# Fitting a minibinder to ribosomal protein bL9

The surface in question is a long helix, flanked by a few strands and a loop, on large ribosomal subunit protein bL9 from the Patescibacteria group. A 77-residue minibinder covers it with two helices and their connecting loop. Every structure and binding effect here is computed, not measured.

Target: MRVILLEDIKGIGGKGEIKEVKDGFAKNLLIPKKQAEPATREAVLRWQIVWANKAKEEQNNLGQIEQAKTKLAGIVFDAGLATTKDGGVVESVNKQAIKSFLEKRGIKVEKEQIHLEHSLKDIGEHQVKLSLGHGVEGVLKINVFLK

Starting binder: SSEREEEKEALEEIIYKLMDEAMEAFKEFLKKIEEKKKEVEGDVEALKKLEKERVEKAEAYLASYQSAFKALDALDQ

A model of the two together, with the target as the first chain:
Amino acid sequence: MRVILLEDIKGIGGKGEIKEVKDGFAKNLLIPKKQAEPATREAVLRWQIVWANKAKEEQNNLGQIEQAKTKLAGIVFDAGLATTKDGGVVESVNKQAIKSFLEKRGIKVEKEQIHLEHSLKDIGEHQVKLSLGHGVEGVLKINVFLK
Amino acid sequence: SSEREEEKEALEEIIYKLMDEAMEAFKEFLKKIEEKKKEVEGDVEALKKLEKERVEKAEAYLASYQSAFKALDALDQ
Repeated sequence: MRVILLEDIKGIGGKGEIKEVKDGFAKNLLIPKKQAEPATREAVLRWQIVWANKAKEEQNNLGQIEQAKTKLAGIVFDAGLATTKDGGVVESVNKQAIKSFLEKRGIKVEKEQIHLEHSLKDIGEHQVKLSLGHGVEGVLKINVFLK
Repeated sequence: SSEREEEKEALEEIIYKLMDEAMEAFKEFLKKIEEKKKEVEGDVEALKKLEKERVEKAEAYLASYQSAFKALDALDQ
């Protein structure tokens, strides 16, 4: 009988694939364990929609990554650091500051995506890498200055 | 008649075989796409092109199944 696999099954096939299997194997093992369902016309059409939506979702994810990379290339984080009366620097730019700056500009990132080993205190221009997904990296330009 | 029923069953088996061949071809295509995506990791334009190919192939695959079901419906009439 023809079945649709509900999960990846080693030696048989992947989730959502239609396979011809022995009737006893399907009826006594796969279907009762919810590892497969009968490949009815309605089930096949439902799974085709699942396949198409999965493909569309991945394309949308890549589009979001591209937009984030483009936005990053077009902005500069001008970070003013507070000083003491003696001119000592008492602030720094950390991952939370970078995350907050990007969120205000519609770029959602987690701290784990921000490549910053030490917070920034040095005056001048800095470049901070971000992991955007699929091996794609973005770069945020940060201009550190004294208030 | 039994001859008519045998011809219908033979045609149904051909349609299901064509559906299986389409599934296997699509599965092989998806494996090749995943391999190519690893080769172009970090290149958004190349990744977008591969995803466009995947969407187009998925749509063609869906259309082939819709045609197969229409053919099966025609056999029941």

Each design changes binder residues in the parent, the best design so far.

## 1. Gly42Pro/Glu45Arg/Glu51Ile

Problem: Gly42 makes a backbone hydrogen bond with target His134, while Glu45 and Glu51 sit near target Glu66 and Glu58, respectively. Is tighter or looser binding predicted after these changes?

Solution: Neither, really, so the parent stays. Both charge repulsions go, and Ile51 keeps its predecessor's packing, but proline loses the hydrogen bond. The effects may cancel.

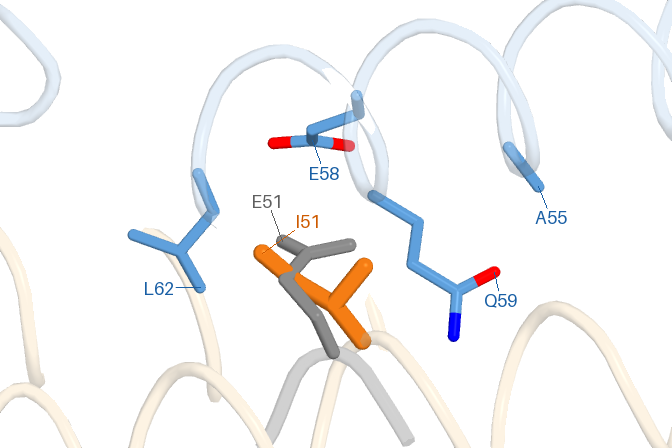
Glu51Ile beside target Glu58, Gln59 and Leu62, with the old side chain gray, the new one orange and the target's residues blue. These views use one predicted model apiece and draw its polar contacts as dashes; some don't hold up in repeat predictions, and the text doesn't count them.

## 2. Glu45Tyr/Val55Arg

Problem: Glu45 lies near target Glu66, and Val55 touches target Ala55. Sort this design by predicted binding: stronger, weaker or no change.

Solution: Stronger, making it the new parent. Tyr45 has no steady contact but removes a repulsion, and Arg55 also reaches target Lys56. Either could contribute.

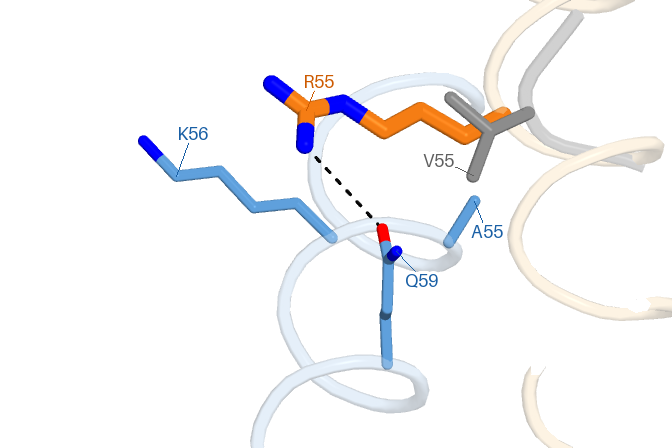
Val55Arg beside target Ala55, Lys56 and Gln59.

## 3. Tyr65Met/Phe69Glu

Problem: Tyr65 rests on target Ile18, Val44 and Gln48, and Phe69 on target Arg41, Val44 and Leu45. Are these changes predicted to harm or help the complex?

Solution: They harm it badly, leaving no reliable pose. Losing two rings probably uncovers this largely hydrophobic patch.

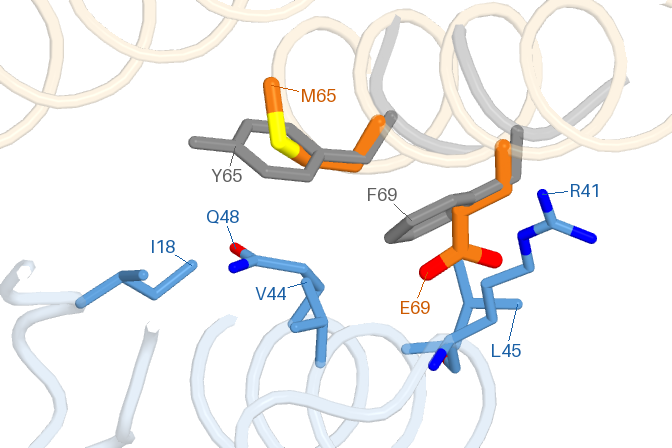
Tyr65Met/Phe69Glu on the parent's pose, near target Ile18, Val44 and Leu45.

## 4. Tyr61Phe/Phe69Glu

Problem: Tyr61 leans on target Gln48, and Phe69 covers target Arg41, Val44 and Leu45. Claim: this design is predicted to outbind the parent. Agree or disagree?

Solution: Disagree; it fares far worse, with no dependable placement. The recurring Glu69 is the suspect, since a charge suits valine and leucine neighbours poorly.

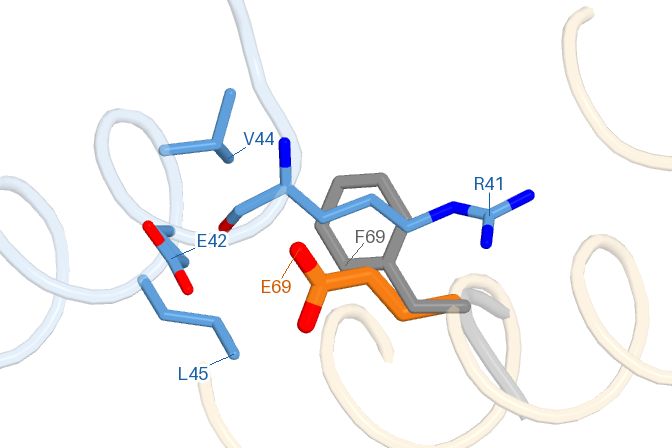
Phe69Glu on the parent's pose, near target Arg41, Val44 and Leu45.

## 5. Leu30Phe/Leu72Phe

Problem: Leu30 touches target Trp51, and Leu72 target Arg41. Should we expect tighter or looser binding?

Solution: Looser. Phe72 still meets Arg41, but Phe30 loses Trp51, and salt bridges to target Glu17 and Arg41 disappear. The rings may be too bulky.

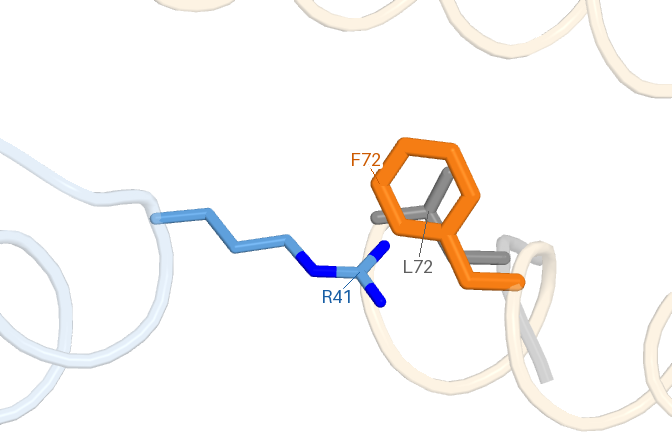
Leu72Phe near target Arg41, with the parent laid onto the new pose.

## 6. Leu47Ala/Lys48Ser/Leu62Met

Problem: Leu47 and Lys48 flank target Leu62, with Lys48 also pairing with target Glu66. The binder's Leu62 contacts target Gln48 and Ile49. Is the modelled binder stronger, weaker or unchanged?

Solution: Much weaker, and its position becomes uncertain. The shorter side chains likely sacrifice packing and the salt bridge.

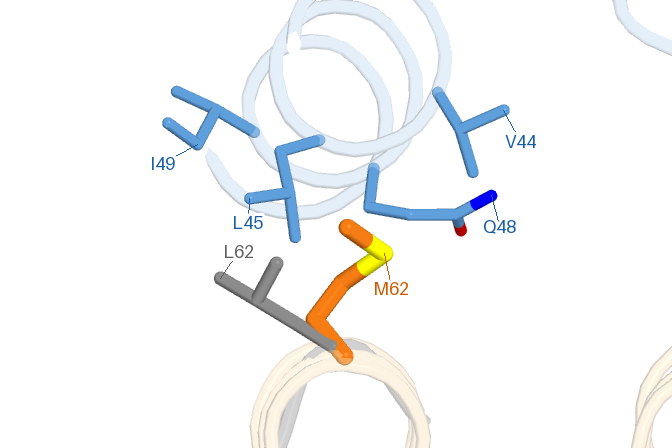
Leu62Met on the parent's pose, near target Gln48 and Ile49.

## 7. Leu30Val/Phe69Asn/Leu72Met

Problem: Leu30 meets target Trp51, while Phe69 and Leu72 gather around target Arg41. Harmful or helpful to the computed complex?

Solution: Very harmful; no convincing pose emerges. Another polar residue at position 69 is a plausible cause, though it is not tested alone.

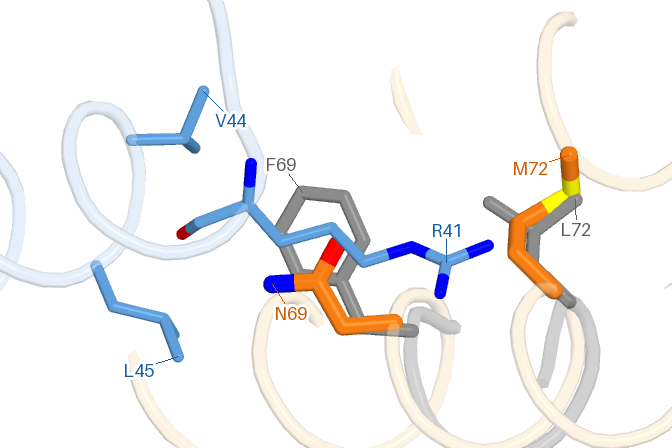
Phe69Asn/Leu72Met on the parent's pose, near target Arg41, Val44 and Leu45.

## 8. Lys48Asn/Glu51Asp/Phe69Leu

Problem: Lys48 pairs with target Glu66, Glu51 lies against target Glu58, Gln59 and Leu62, and Phe69 covers target Leu45. Claim: predicted binding improves. Agree or disagree?

Solution: Disagree; it worsens. The binder adopts a different pose, with Asn48 on target Leu132, Asp51 only grazing the target and Leu69 lacking steady contact. Losing the lysine's salt bridge may free it to move.

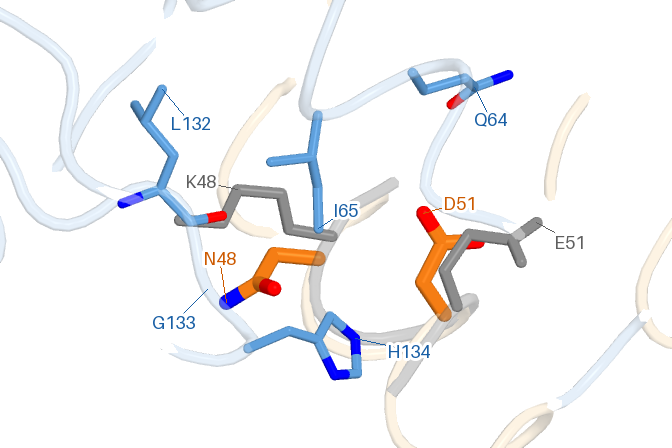
Lys48Asn/Glu51Asp near target Ile65, Leu132 and His134, with the parent laid onto the new pose.

## 9. Lys27Met/Glu51Asn/Asp76Glu

Problem: Lys27 pairs with target Glu17 but sits near target Lys19. Glu51 neighbours target Glu58, and Asp76 pairs with target Arg41. Tighter or looser in the prediction?

Solution: Tighter, and this becomes the parent. Met27 lies against target Glu17 and Trp51, Asn51 hydrogen-bonds to target Gln59 and the Ala55 backbone, and Glu76 has no steady partner. Trading two repulsions for packing and hydrogen bonds probably helps.

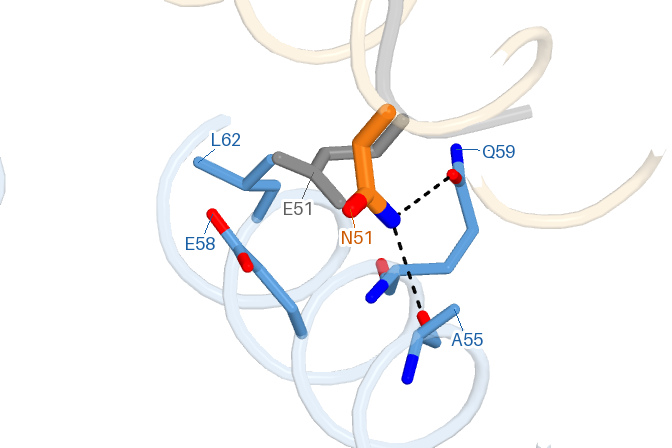
Glu51Asn beside target Ala55, Glu58 and Gln59.

## 10. Lys48Glu/Ala58Glu

Problem: Lys48 pairs with target Glu66, and Ala58 nestles against target Trp51 and Ala52. Which bin does the prediction pick: stronger, weaker or no change?

Solution: Far weaker, without a trustworthy pose. Glu48 would face a like charge, and Glu58 would crowd a snug, nonpolar spot.

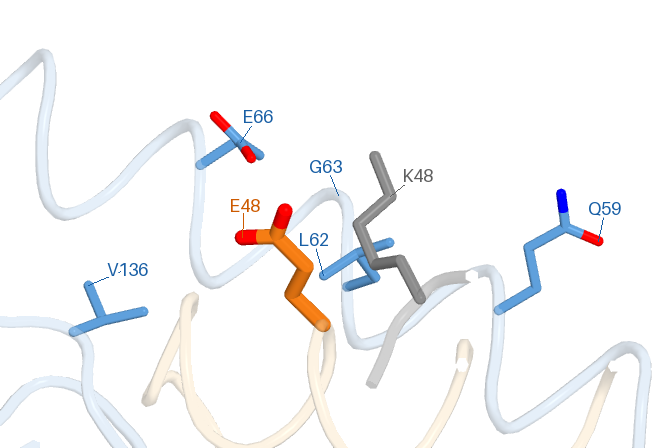
Lys48Glu beside target Leu62, Gly63 and Glu66.

## 11. Gly42Ser/Asp43Asn/Glu59Val

Problem: Gly42 bonds to the backbone of target His134, Asp43 grazes target Val136, and Glu59 has no steady contact. Should we expect harm or help?

Solution: Severe harm, with no settled placement. The loop may be disturbed, but proline was tolerated at position 42, so the cause is unclear.

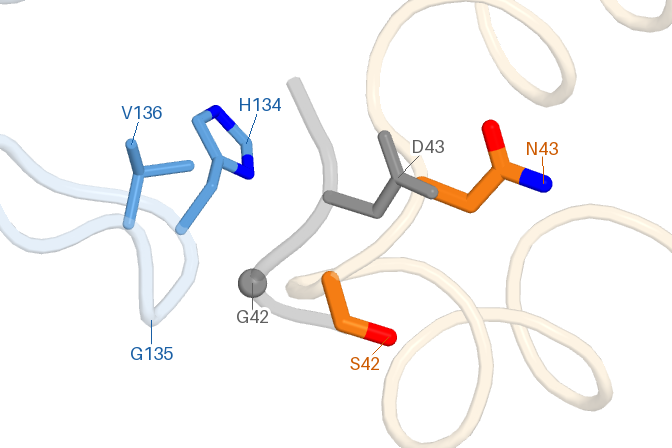
Gly42Ser/Asp43Asn on the parent's pose, near target His134, Gly135 and Val136.

## 12. Gly42Tyr/Tyr61Gln

Problem: Gly42 holds target His134, and Tyr61 both touches and hydrogen-bonds to target Gln48. Claim: this design has better predicted affinity. Agree or disagree?

Solution: Disagree; it is much worse and cannot be placed confidently. Bulk in the loop or the lost ring at position 61 could be responsible.

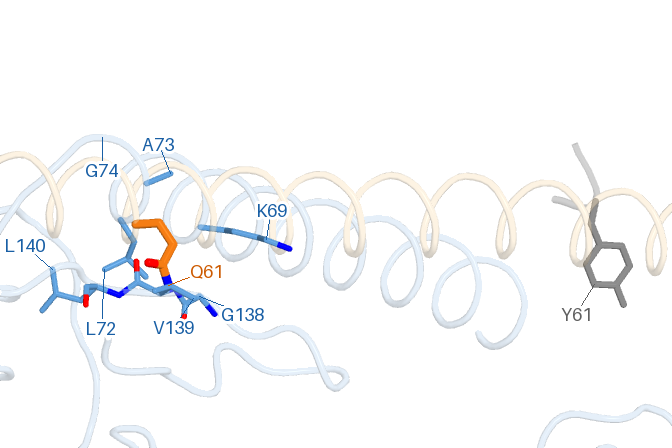
Tyr61Gln on the parent's pose, with target Lys69, Leu72 and Val139.

## 13. Leu62Glu/Asp73Glu

Problem: Binder Leu62 rests on target Gln48 and Ile49, and Asp73 pairs with target Arg41. Is modelled binding tighter or looser?

Solution: Looser. Glu62 only brushes Gln48, and Glu73 loses the salt bridge. A carboxylate is probably a poor cover for isoleucine.

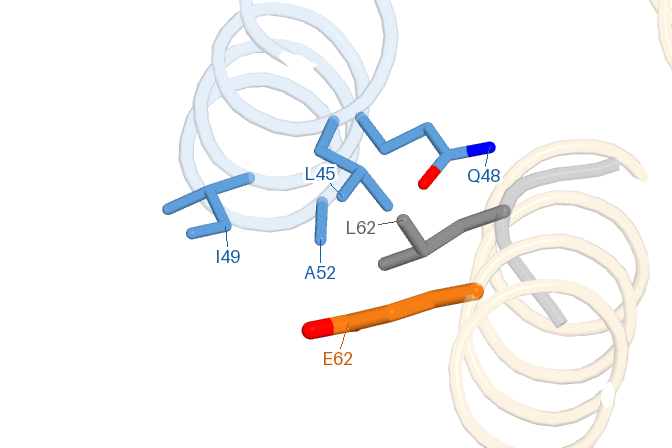
Leu62Glu beside target Gln48 and Ile49.

## 14. Leu30Ile/Glu59Trp/Phe69Met

Problem: Leu30 touches target Trp51, Glu59 has no steady partner, and Phe69 contacts target Arg41 and Leu45. Sort the predicted binding: stronger, weaker or no change.

Solution: Much weaker, with no reliable pose. Flexible methionine may replace the ring poorly, although either other change could matter.

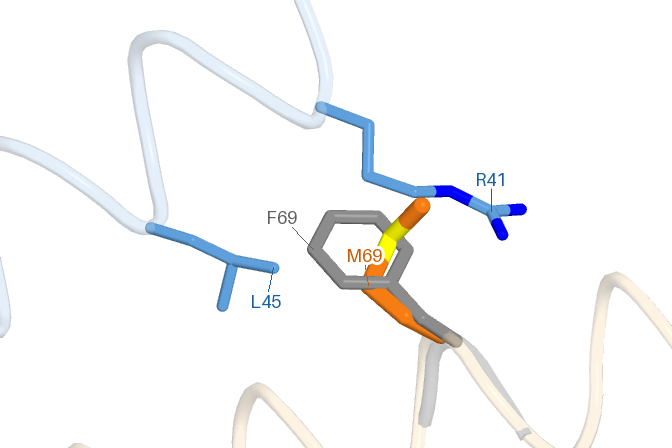
Phe69Met on the parent's pose, near target Arg41 and Leu45.

## 15. Glu41Asp/Phe69Met

Problem: Glu41 skims target His134 and Gly135, while Phe69 sits on target Arg41 and Leu45. Harmful or helpful, as computed?

Solution: Very harmful. The pose shifts, neither new residue holds a contact, and the bond to His134 goes. Met69 now appears in two large losses, suggesting that hydrophobicity alone is not enough.

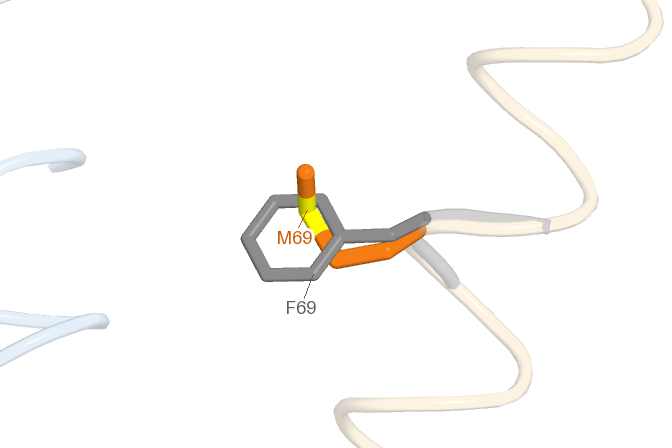
Phe69Met, with the parent laid onto the new pose and no target residue close enough to draw.

## 16. Tyr16Asp/Arg55Val

Problem: Tyr16 has no steady contact in the parent, and Arg55 touches target Ala55. Claim: this design is predicted to bind better. Agree or disagree?

Solution: Agree, and it becomes the parent. Asp16 forms a salt bridge with target Arg41, a likely contributor. The restored Val55 meets target Ala55 and Lys56, so arginine seems dispensable there.

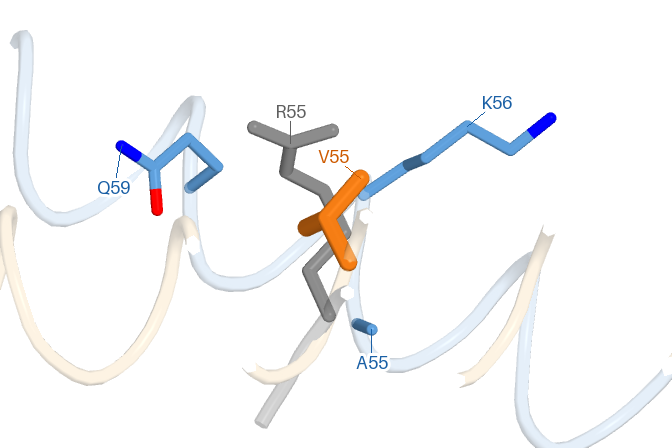
Arg55Val beside target Ala55, Lys56 and Gln59.

## 17. Ile14Glu/Ala58Ser/Gln66Lys

Problem: Ile14 has no steady target contact, Ala58 touches target Ala52, and Gln66 grazes target Leu45. Is tighter or looser binding expected?

Solution: Neither, so the parent stays. The contacts are unchanged, and serine is apparently small enough for position 58.

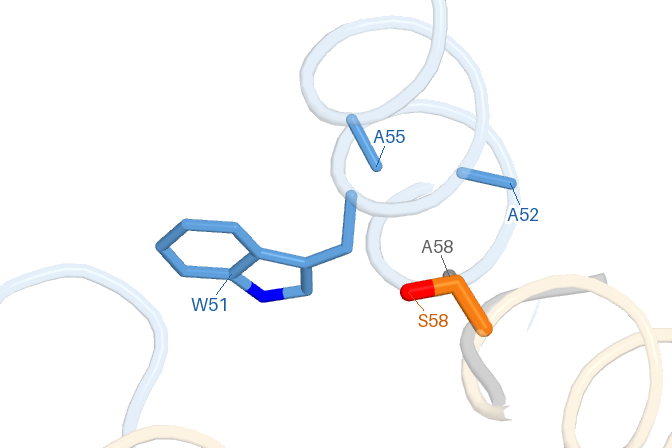
Ala58Ser beside target Trp51, Ala52 and Ala55.

## 18. Val44Leu/Ala74Glu

Problem: Binder Val44 sits among target Ile65, Glu66 and Val136, while Ala74 has no steady partner. Stronger, weaker or no change in predicted binding?

Solution: No real change, and the parent stands. Leu44 additionally reaches target Leu62, and Glu74 stays free. The site seems to accept either branched hydrophobic residue.

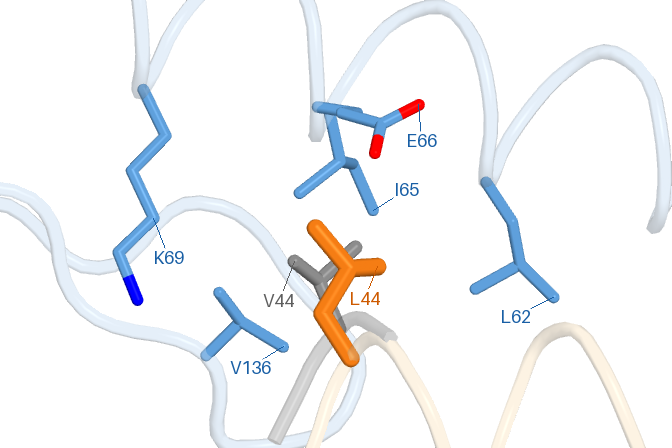
Val44Leu beside target Leu62, Ile65 and Val136.

## 19. Lys37Met/Phe69Leu

Problem: Lys37 pairs with target Glu58, and Phe69 covers target Arg41, Glu42 and Leu45. Harmful or helpful to the modelled complex?

Solution: Roughly neutral, so neither change is kept. Met37 loses the salt bridge, while Leu69 retains Arg41 and Leu45. Leucine can evidently stand in here, which points toward the other changes in design 8.

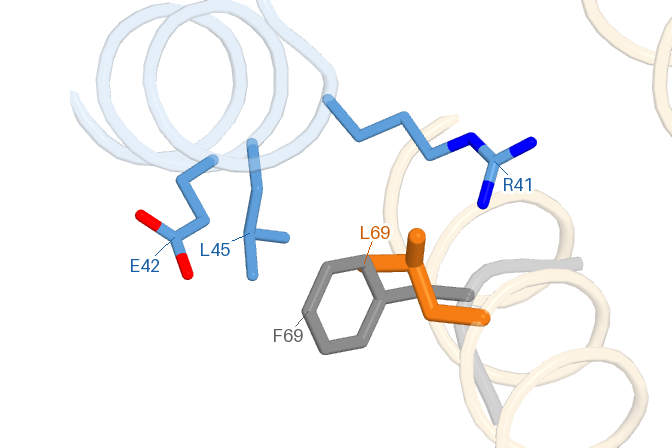
Phe69Leu beside target Arg41, Glu42 and Leu45.

## What this target wants

The best is design 16, predicted to bind far better than the start through a confidently modelled interface. It carries Tyr16Asp/Lys27Met/Glu45Tyr/Glu51Asn/Asp76Glu.

Final binder: SSEREEEKEALEEIIDKLMDEAMEAFMEFLKKIEEKKKEVEGDVYALKKLNKERVEKAEAYLASYQSAFKALDALEQ

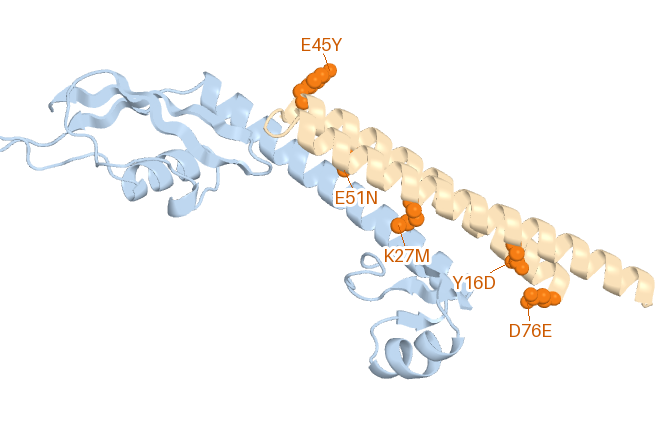
The final complex, with the target pale blue, the binder pale orange and side chains that differ from the start as orange spheres.

The predictions favor hydrophobic cover along the target's helix: phenylalanine or leucine at binder position 69 over target Leu45, Tyr65 on target Val44, and leucine at 62 on target Ile49. Binder Phe26 and Met27 cover target Trp51, while valine or leucine at 44 fits against target Ile65 and Val136.

They also favor matched polar partners: binder Asp16 and Glu76 for target Arg41, Lys48 for target Glu66, and Asn51 for target Gln59 and the Ala55 backbone. Binder position 58 does well small, and Gly42 supplies a backbone bond to target His134.

Because changes come in groups, individual blame is inferred. Still, the predictions argue against glutamate at binder positions 48, 58 and 62, against glutamate, asparagine or methionine at 69, and against placing acids beside the target's Glu58 and Glu66.